Researcher: The target is a helix-turn-helix type 11 domain-containing protein from Lachnospiraceae: MDTAHRRMEIISILSVKRHITSRELAWELGVTMCTIHHDIFVLSFDYPIYTKPGCCGGVFITENYKPYTTCITSFLHYNK

The starting binder is an antibody Fv: VH: QVQLVQSGAEVKKPGSSVKVSCKASGGSLDLRYLSWVRQAPGQGLEWMGSIKLRIGYINYAQKFQGRVTITADESTSTAYMELSSLRSEDTAVYYCARWSDDSLAHWGQGTLVTVSS VL: DIQMTQSPSSVSASVGDRVTITCRASQGIVFFLNWYQQKPGKAPKLLIYAAYFLQSGVPSRFSGSGSGTDFTLTISSLQPEDFATYYCQQVQRGGTFGQGTKVEIK

Modelled complex:
């Protein structure tokens, strides 16, 4: 599975589960946790992904993000 | 090689505003994630705000909320930072910094803004 | 905002020394942390991104490690060109910097 496909699969998993650990992602995708961390870091440029430490932690994607467009200059509306 | 070129140095009076531009040049450019960071003389780096253009997300440091406005124009590959109600402690070098998945972090050359009466 | 506490504020060291700089986040950021080098009169330069990854063109004597809230930049054998100020930056929410660590020649 190439890098682009793997990163799209991560987004697909997060869109369904909302939350998953880096360890589970590494297991499901057959890669190291370091590879998953690199992927999540890069994906965070384009998707509302965040992480939390601890036993209830992991990788999250927010449901509250409403993409009004990727082609429009962003203004103040979102950051209020 | 991708370069970020910022507008030139400015001298401003207290109470006025400054708008610094940051233009990507030297190739096809992606302003997906861009930050504005300043550094007062002899001081450390201070984050002012960031923009993630693809998801329409702007985040301002709490200290600058209400005084700073970050905008971007994808058609000209140019980002802007406007800081209002200037005071002497806003004297600093202002940097833009960009992230992308193909070239990681790039910093502009910096723009000196001097606020003096 | 997530606060970043960096220590020490300065290090006096000799060429060949091992230098360790630490950074603590006020809340967990897991791996959303970058390290930068800045020389006088220059823009900062990225060394380490996502806590662990060496930026292309950065010498292998630089390494990053850490977990949760505690992160470390290590220079395994200090070289003359490494005398600079080093900053950590969290990028999980916004982009707050540590106060910086100046590495000086002894």
């Amino acid at each position: 599975m190439d890098t682009a496909h793997r990163r799209m699969e991560i987004i697909s998993i997060l869109s369904v589960k909302r939350h998953i650990t880096s360890r589970e992602l590494a297991w499901e995708l057959g890669v190291t946790m370091c590879t998953i961390h690199h992927d999540i870091f890069v994906l965070s440029f384009d998707y509302p992904i965040y992480t939390k430490p601890g036993c209830c932690g992991g990788v999250f994607i927010t449901e509250n993000y409403k993409p009004y467009t990727t082609c429009i200059t962003s203004f103040l509306h979102y950051n209020k | 090689q991708v370069q970020l070129v910022q507008s030139g140095a400015e001298v401003k009076k207290p109470g006025s505003s400054v708008k610094v531009s940051c233009k990507a040049s030297g190739g096809s450019l992606d302003l997906r994630y861009l930050s504005w960071v300043r550094q007062a003389p002899g001081q450390g780096l201070e984050w002012m705000g960031s923009i993630k253009l693809r998801i329409g997300y702007i985040n301002y440091a709490q200290k600058f909320q209400g005084r700073v406005t970050i905008t971007a124009d994808e058609s000209t590959s140019t980002a802007y930072m406007e800081l209002s109600s200037l005071r002497s402690e806003d004297t600093a070098v202002y940097y833009c910094a960009r992230w992308s998945d193909d070239s990681l972090a790039h910093w502009g050359q910096g723009t000196l803004v001097t606020v003096s009466s | 905002d997530i606060q970043m506490t960096q220590s020490p504020s300065s290090v006096s060291a000799s060429v060949g020394d091992r230098v360790t700089i630490t950074c603590r986040a006020s809340q967990g950021i897991v791996f959303f942390l970058n390290w930068y080098q800045q020389k006088p009169g220059k823009a900062p330069k990225l060394l380490i991104y996502a806590a662990y990854f060496l930026q292309s063109g950065v010498p292998s004597r630089f390494s990053g490690s850490g977990s949760g809230t505690d992160f470390t930049l290590t220079i395994s054998s200090l070289q003359p060109e490494d005398f600079a100020t080093y900053y950590c930056q969290q990028v999980q929410r916004g982009g707050t910097f540590g106060q910086g660590t100046k590495v000086e020649i002894k």

What does the site look like?

Modeller: It is largely helical. I mark the binder's heavy and light chains H: and L:, leave target residues unprefixed, and number each chain sequentially. All structures and outcomes here are predictions, with no measurements behind them.

H:W99 lies against F41 and F45, with L:F31, L:F32, L:Y49, L:A50 and L:V91 also around F41, and H:Y33 on F45. H:R32 and H:R54 form salt bridges with D46, while L:Q92 hydrogen-bonds to T51 on a strand.

Researcher: Is there any binding penalty from L:F31W with L:F53N?

Modeller: Yes, a penalty is predicted, so the starting design remains the current lead. In CDR-L1, tryptophan keeps H37, I40 and T51, reaches S22 and hydrogen-bonds to the H37 backbone, but loses F41. In CDR-L2, asparagine only grazes C34 and H38, which phenylalanine covered. The binder shifts, bringing L:Y52 onto C34. Lost aromatic packing may be the cost, though either swap could be responsible.

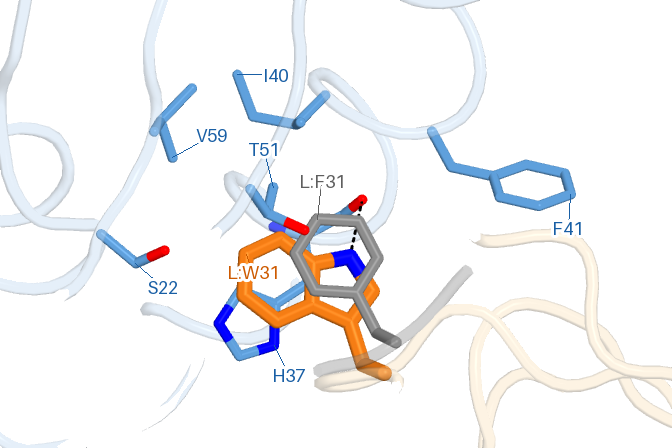
L:F31W beside S22, H37, I40, F41 and T51, with the old side chain gray, the new one orange and target residues blue. Here and below, any dashes link polar atoms that lie close in one sampled model; a bond that most other predictions lack is treated as absent in the text.

Researcher: Would H:I58Y likely compromise the binder's hold?

Modeller: Unlikely; the predicted hold stays about the same, and the swap is not kept. This CDR-H2 isoleucine only brushes F75 and L76. Tyrosine finds no stable contact in the altered pose, so there seems little to lose here.

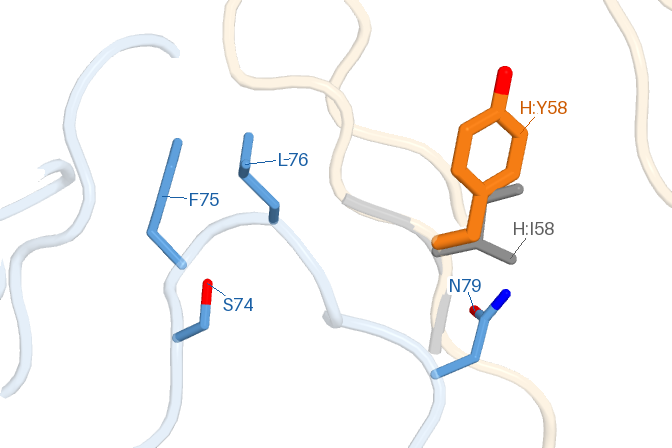
H:I58Y near F75 and L76.

Researcher: Is H:I55L expected to increase affinity?

Modeller: No; little change is expected, and the current lead stands. Isoleucine in CDR-H2 rests against D46 and Y47. Leucine keeps both and adds P48 as the binder moves, suggesting that these similar hydrophobic side chains do much the same job.

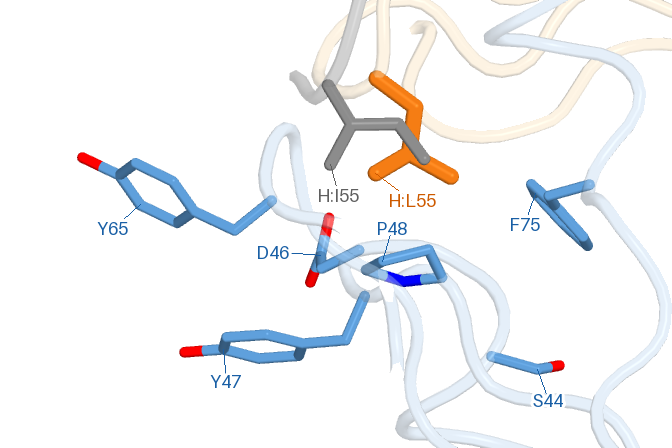
H:I55L beside D46, Y47 and P48.

Researcher: Any binding penalty from H:Y33R?

Modeller: Yes, a computed penalty, so tyrosine stays. Arginine at this CDR-H1 position still meets F45 and adds a salt bridge to D46. However, the pose changes: H:R32 loses its own bridge and packing there, acidic H:D101 comes close to D46, and L:F31 leaves T51. The new charge appears to displace an existing partner.

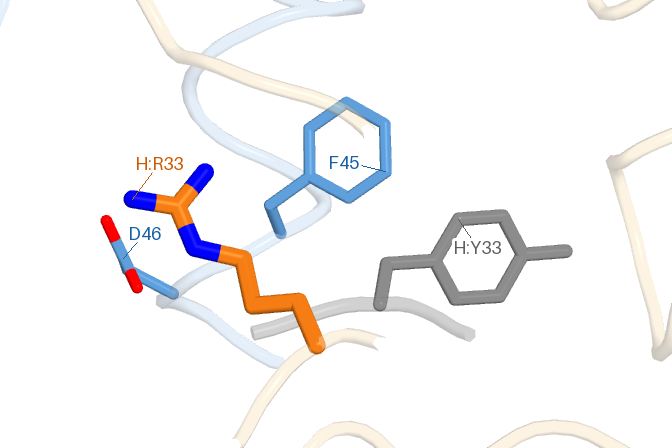
H:Y33R with F45 and D46.

Researcher: Would L:V30Y with L:F53Y likely compromise the hold?

Modeller: Yes, the hold is predicted to weaken, and both are dropped. In the current lead, L:V30 fits against T51, K52 and P53, and L:F53 against C34 and H38. The variant cannot be placed reliably, so its contacts are unknown. Extra bulk at L:30 is one possible cause.

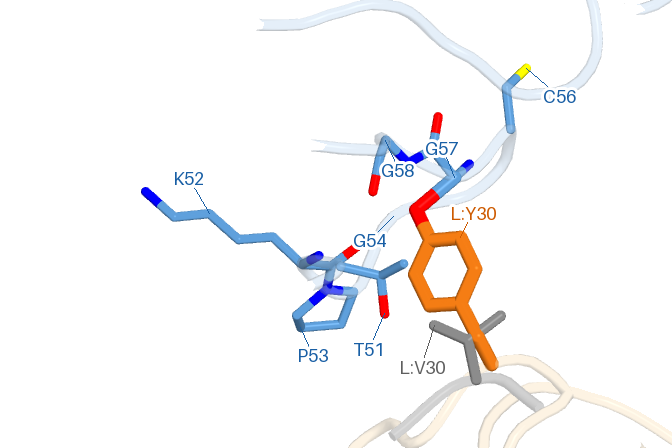
L:V30Y near T51, K52 and P53.

Researcher: Is H:L53H with L:F32Y expected to increase affinity?

Modeller: No; a decrease is expected, so neither is kept. H:L53 in CDR-H2 hardly reaches I72, whereas L:F32 in CDR-L1 sits among I40, F41, S44 and T51. An added hydroxyl might be awkward there, but no dependable pose emerges, and the swaps are not tested apart.

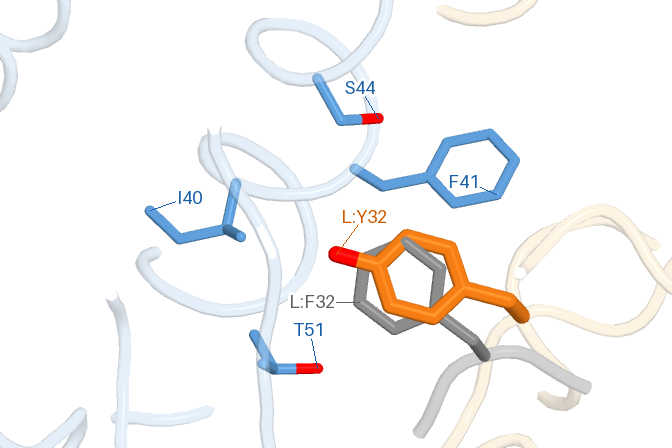
L:F32Y among I40, F41, S44 and T51.

Researcher: Any penalty from H:I58H with H:D101M?

Modeller: None is predicted, and no bonus either, so the current lead is unchanged. Histidine gives up the faint contact with F75 and L76. In CDR-H3, methionine keeps aspartate's contact with V42 and extends to L43 and D46, while the binder resettles and L:F31 leaves T51. The wider packing brings no evident net gain.

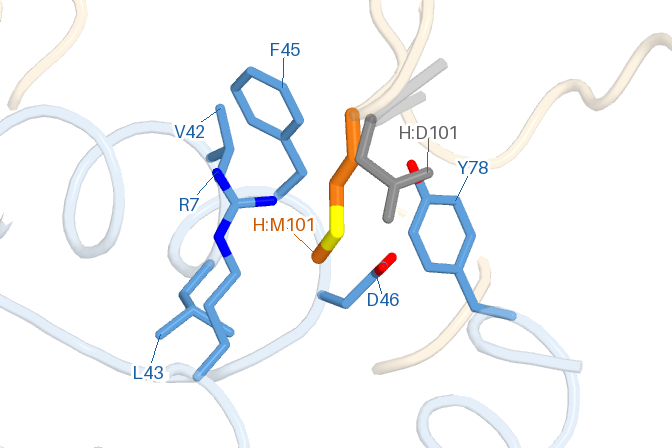
H:D101M beside V42, L43 and D46.

Researcher: Would H:I58S with L:V30L likely loosen the hold?

Modeller: Yes, the modelled hold loosens, and the pair is set aside. Serine makes no lasting contact. Leucine retains T51 but loses K52 and P53, and L:F31 slips off T51 as the pose changes. Since earlier swaps at H:58 are tolerated, I suspect the larger side chain at L:30 fits poorly against the strand.

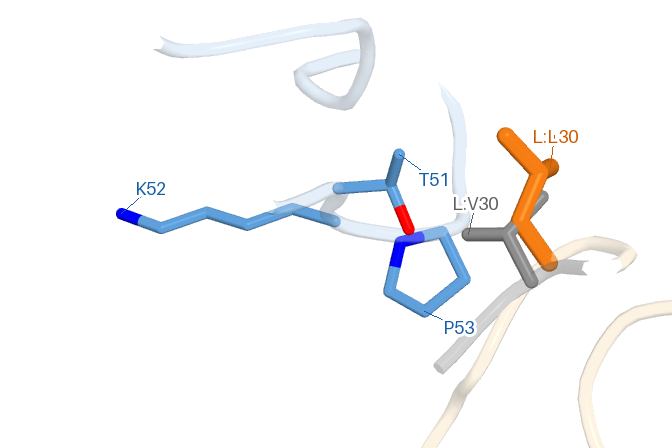
L:V30L with T51, K52 and P53.

Researcher: Are H:Y57Q, H:I58N and L:F31T together expected to increase affinity?

Modeller: No; a decrease is expected, and none carries forward. They remove the CDR-H2 ring lying on Y78, the marginal isoleucine next to it, and the CDR-L1 ring contacting H37, I40, F41 and T51. Smaller polar groups plausibly cannot replace that aromatic surface, but the variant's placement is too uncertain to tell.

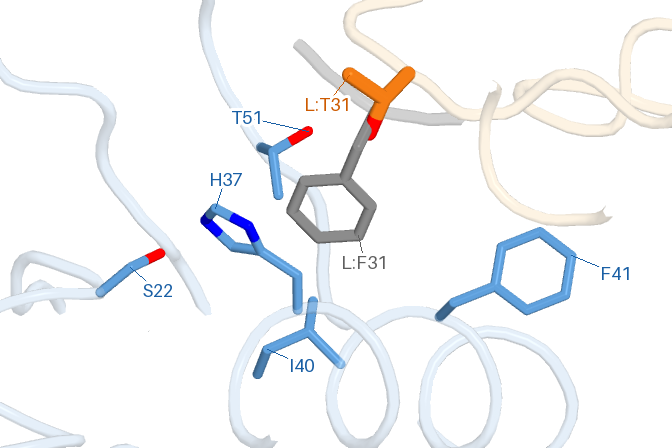
L:F31T near H37, I40, F41 and T51.

Researcher: Any binding penalty from H:N59D?

Modeller: None in the prediction, and no bonus, so asparagine stays. The binder shifts, but neither side chain at this CDR-H2 position engages the target steadily. The added charge probably has no partner to attract or repel.

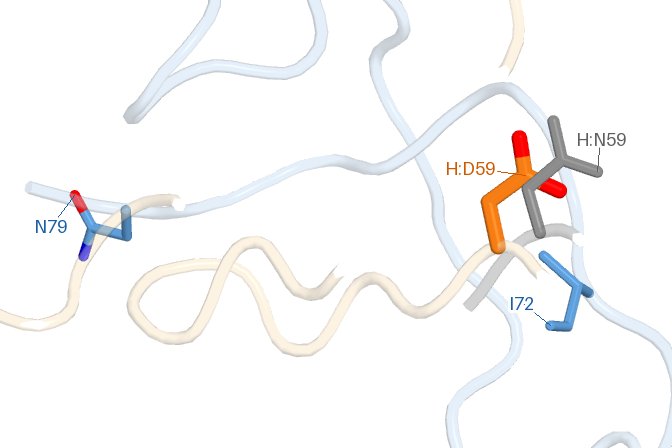
H:N59D with I72 and N79.

Researcher: Would H:L53K, H:I55G and L:N34S likely compromise the hold?

Modeller: Yes, a weaker hold is predicted, so the current lead stands. H:L53 only skims I72, as L:N34 in CDR-L1 does F41, while H:I55 rests on D46 and Y47. Glycine removes that side chain and may make the loop floppier. With combined swaps and no trustworthy pose, that remains a guess.

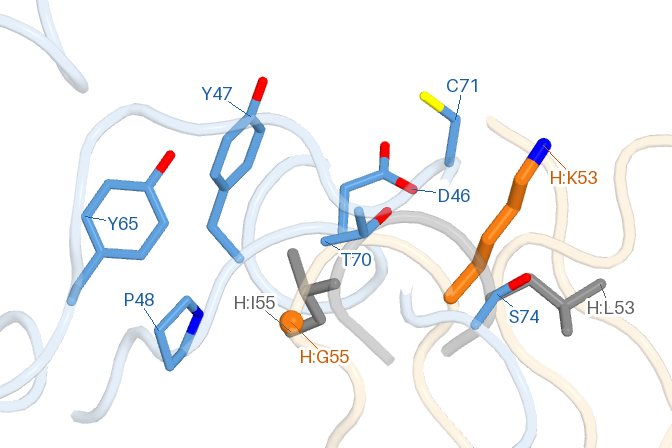
H:I55G and H:L53K with D46, Y47, P48 and C71.

Researcher: Is H:D101E with L:Q92N expected to increase affinity?

Modeller: Yes, an increase is expected, and this variant becomes the current lead. Glutamate keeps V42 and forms a salt bridge with R7, plausibly through its longer reach. In CDR-L3, asparagine loses glutamine's packing on T51 but preserves the hydrogen bonds to its backbone and side chain. L:R93 gains Y50, while L:F31 loses T51. Neither swap can take the credit alone.

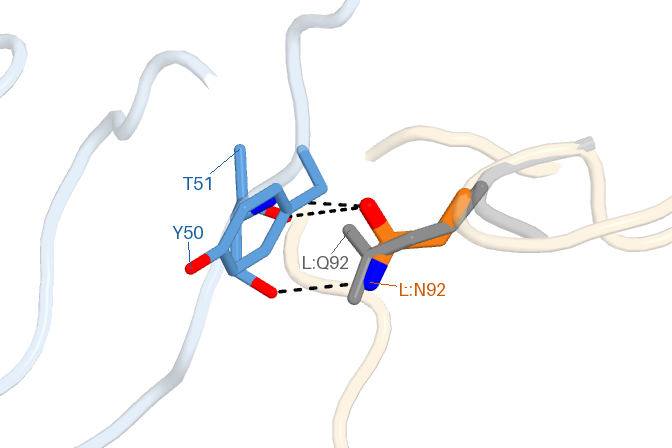
L:Q92N beside Y50 and T51.

Researcher: Any binding penalty from L:V30D with L:F32W?

Modeller: None; it's a predicted bonus, and both join the current lead. Aspartate trades valine's packing on T51, K52 and P53 for a hydrogen bond to T51. Tryptophan preserves the contacts with I40, F41, S44 and T51 and also hydrogen-bonds to T51, while L:N92 retains only its backbone bond. The pair may suit threonine's ability to both donate and accept hydrogen bonds, without uncovering the hydrophobic patch.

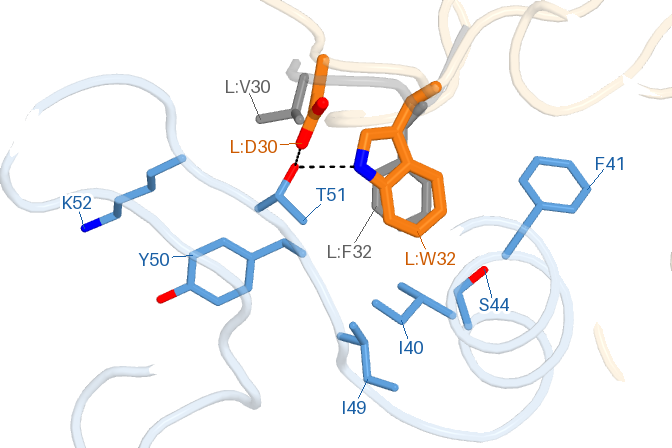
L:F32W and L:V30D with I40, F41, S44 and T51.

Researcher: Would H:L104Y likely compromise the hold?

Modeller: Yes, the computed hold suffers, so the swap is dropped. In the current lead, this CDR-H3 leucine lies against F45, but tyrosine finds no steady partner. The binder moves, separating H:E101 from V42 and L:N34 from F41. The ring may be too large for the space beside F45.

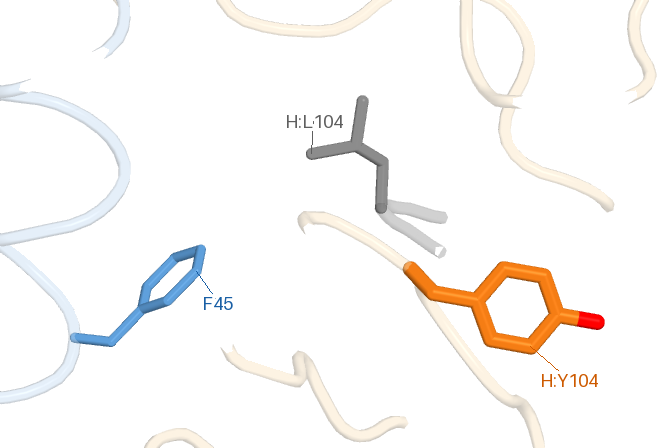
H:L104Y with F45.

Researcher: Is L:N92Y expected to increase affinity?

Modeller: Yes, an increase is expected, making this the current lead. The hydrogen bond to the T51 backbone persists, so it apparently needs no amide side chain. A change in pose returns L:F31 to T51 but also puts H:E101 near the like-charged D46. These mixed contacts don't clearly explain the gain.

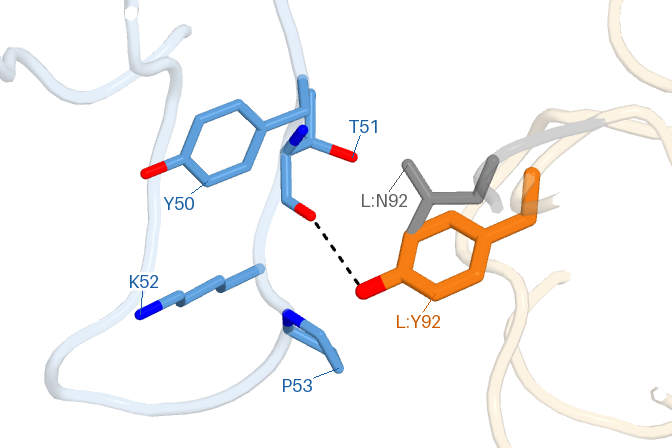
L:N92Y near Y50, T51, K52 and P53.

Researcher: Any penalty from H:I55L with H:W99F?

Modeller: Yes, a binding penalty is predicted, and neither is adopted. Leucine keeps Y47 and P48 and adds D46, while H:R54 loses its packing on D46 in the new pose. In CDR-H3, phenylalanine reaches only F45, where tryptophan spans F41 and F45. Because H:I55L alone is neutral in the starting design, the smaller ring is the likelier cause.

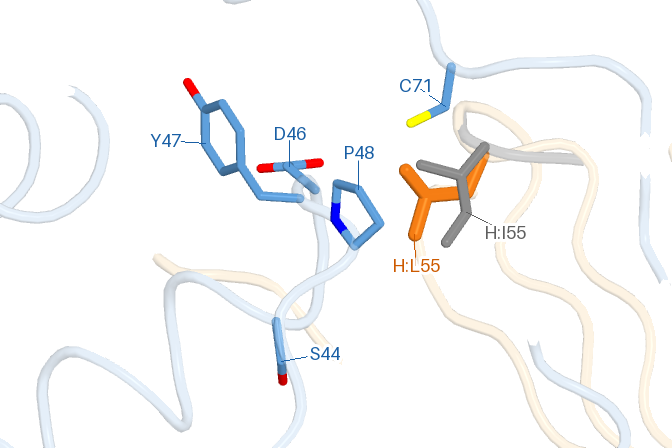
H:I55L beside D46, Y47 and P48, with the old binder laid onto the new pose.

Researcher: Would H:D30S, H:L104I and L:Y52K likely compromise the hold?

Modeller: Unlikely; the hold is predicted to tighten, and all three enter the current lead. H:30 in CDR-H1 has no stable contact before or after, and isoleucine keeps leucine's contact with F45. In CDR-L2, lysine lies against C34, whereas tyrosine hydrogen-bonded to H37. The binder repositions, and H:E101 leaves V42. A more positive binder might suit the surface around D46, but the contacts identify no clear cause.

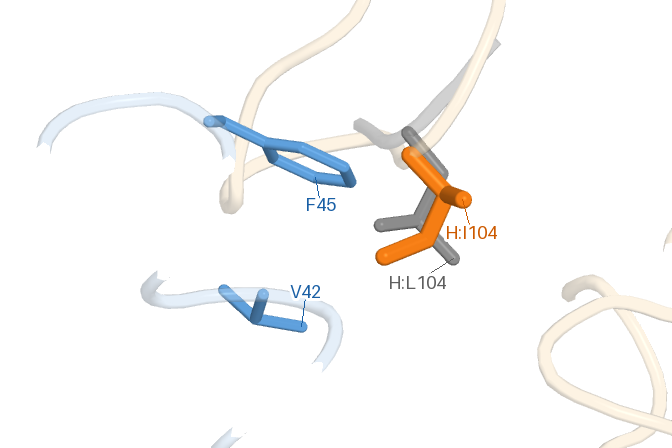
H:L104I near V42 and F45, with the old binder superimposed on the new pose.

Researcher: Is L:R93D expected to increase affinity?

Modeller: No; essentially no change is expected, so arginine stays. In the current lead, this CDR-L3 residue has no persistent target contact, and aspartate makes none either, which may be why reversing the charge matters little. H:I104 loses its contact with F45 without an evident cost.

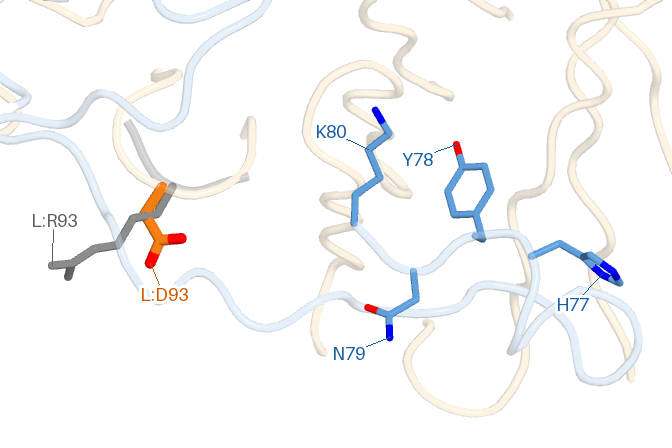
L:R93D with H77, Y78, N79 and K80.

Researcher: Which design comes out best overall?

Modeller: The current lead, with this sequence: VH: QVQLVQSGAEVKKPGSSVKVSCKASGGSLSLRYLSWVRQAPGQGLEWMGSIKLRIGYINYAQKFQGRVTITADESTSTAYMELSSLRSEDTAVYYCARWSEDSIAHWGQGTLVTVSS VL: DIQMTQSPSSVSASVGDRVTITCRASQGIDFWLNWYQQKPGKAPKLLIYAAKFLQSGVPSRFSGSGSGTDFTLTISSLQPEDFATYYCQQVYRGGTFGQGTKVEIK

It carries H:D30S, H:D101E, H:L104I, L:V30D, L:F32W, L:Y52K and L:Q92Y, the last by way of asparagine. It is predicted to be far better than the start, and its interface is modelled with confidence.

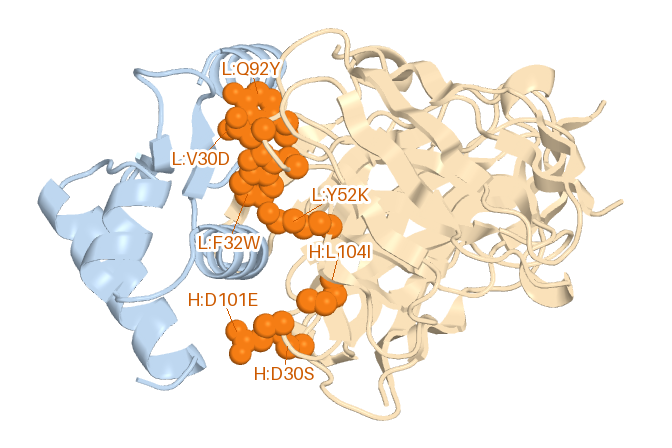
The whole final complex, with the target pale blue, the binder pale orange and side chains that differ from the start as orange spheres.

Researcher: What does this target want from a binder?

Modeller: The predictions favor broad hydrophobic cover over F41 and F45. Tryptophan at H:99 spans both, L:W32, L:Y49, L:A50 and L:V91 surround F41, and H:Y33 and an aliphatic residue at H:104 meet F45. Phenylalanines at L:31 and L:53 extend that cover along the helix toward H37, H38 and C34.

Around this patch, they favor polar partners. T51 takes hydrogen bonds from aspartate at L:30 and tryptophan at L:32, which improve the design as a pair, and its backbone bonds to L:92, where tyrosine outperforms asparagine. H:K52 bonds to the S44 backbone, and H:R32 pairs with D46, beside H:R54 and the hydrophobic H:I55 on Y47 and P48. The bridge from H:E101 to R7 is not among the final contacts, so it is a less certain guide.

The predictions argue against tyrosine at H:104 and a competing arginine at H:33. More tentatively, since these swaps come in combinations, they disfavor a smaller ring at H:99, glycine at H:55, bulkier residues at L:30, tyrosine at L:32 and replacing the phenylalanines at L:31 or L:53. Single swaps at the peripheral H:58, H:59 and L:93 make little predicted difference.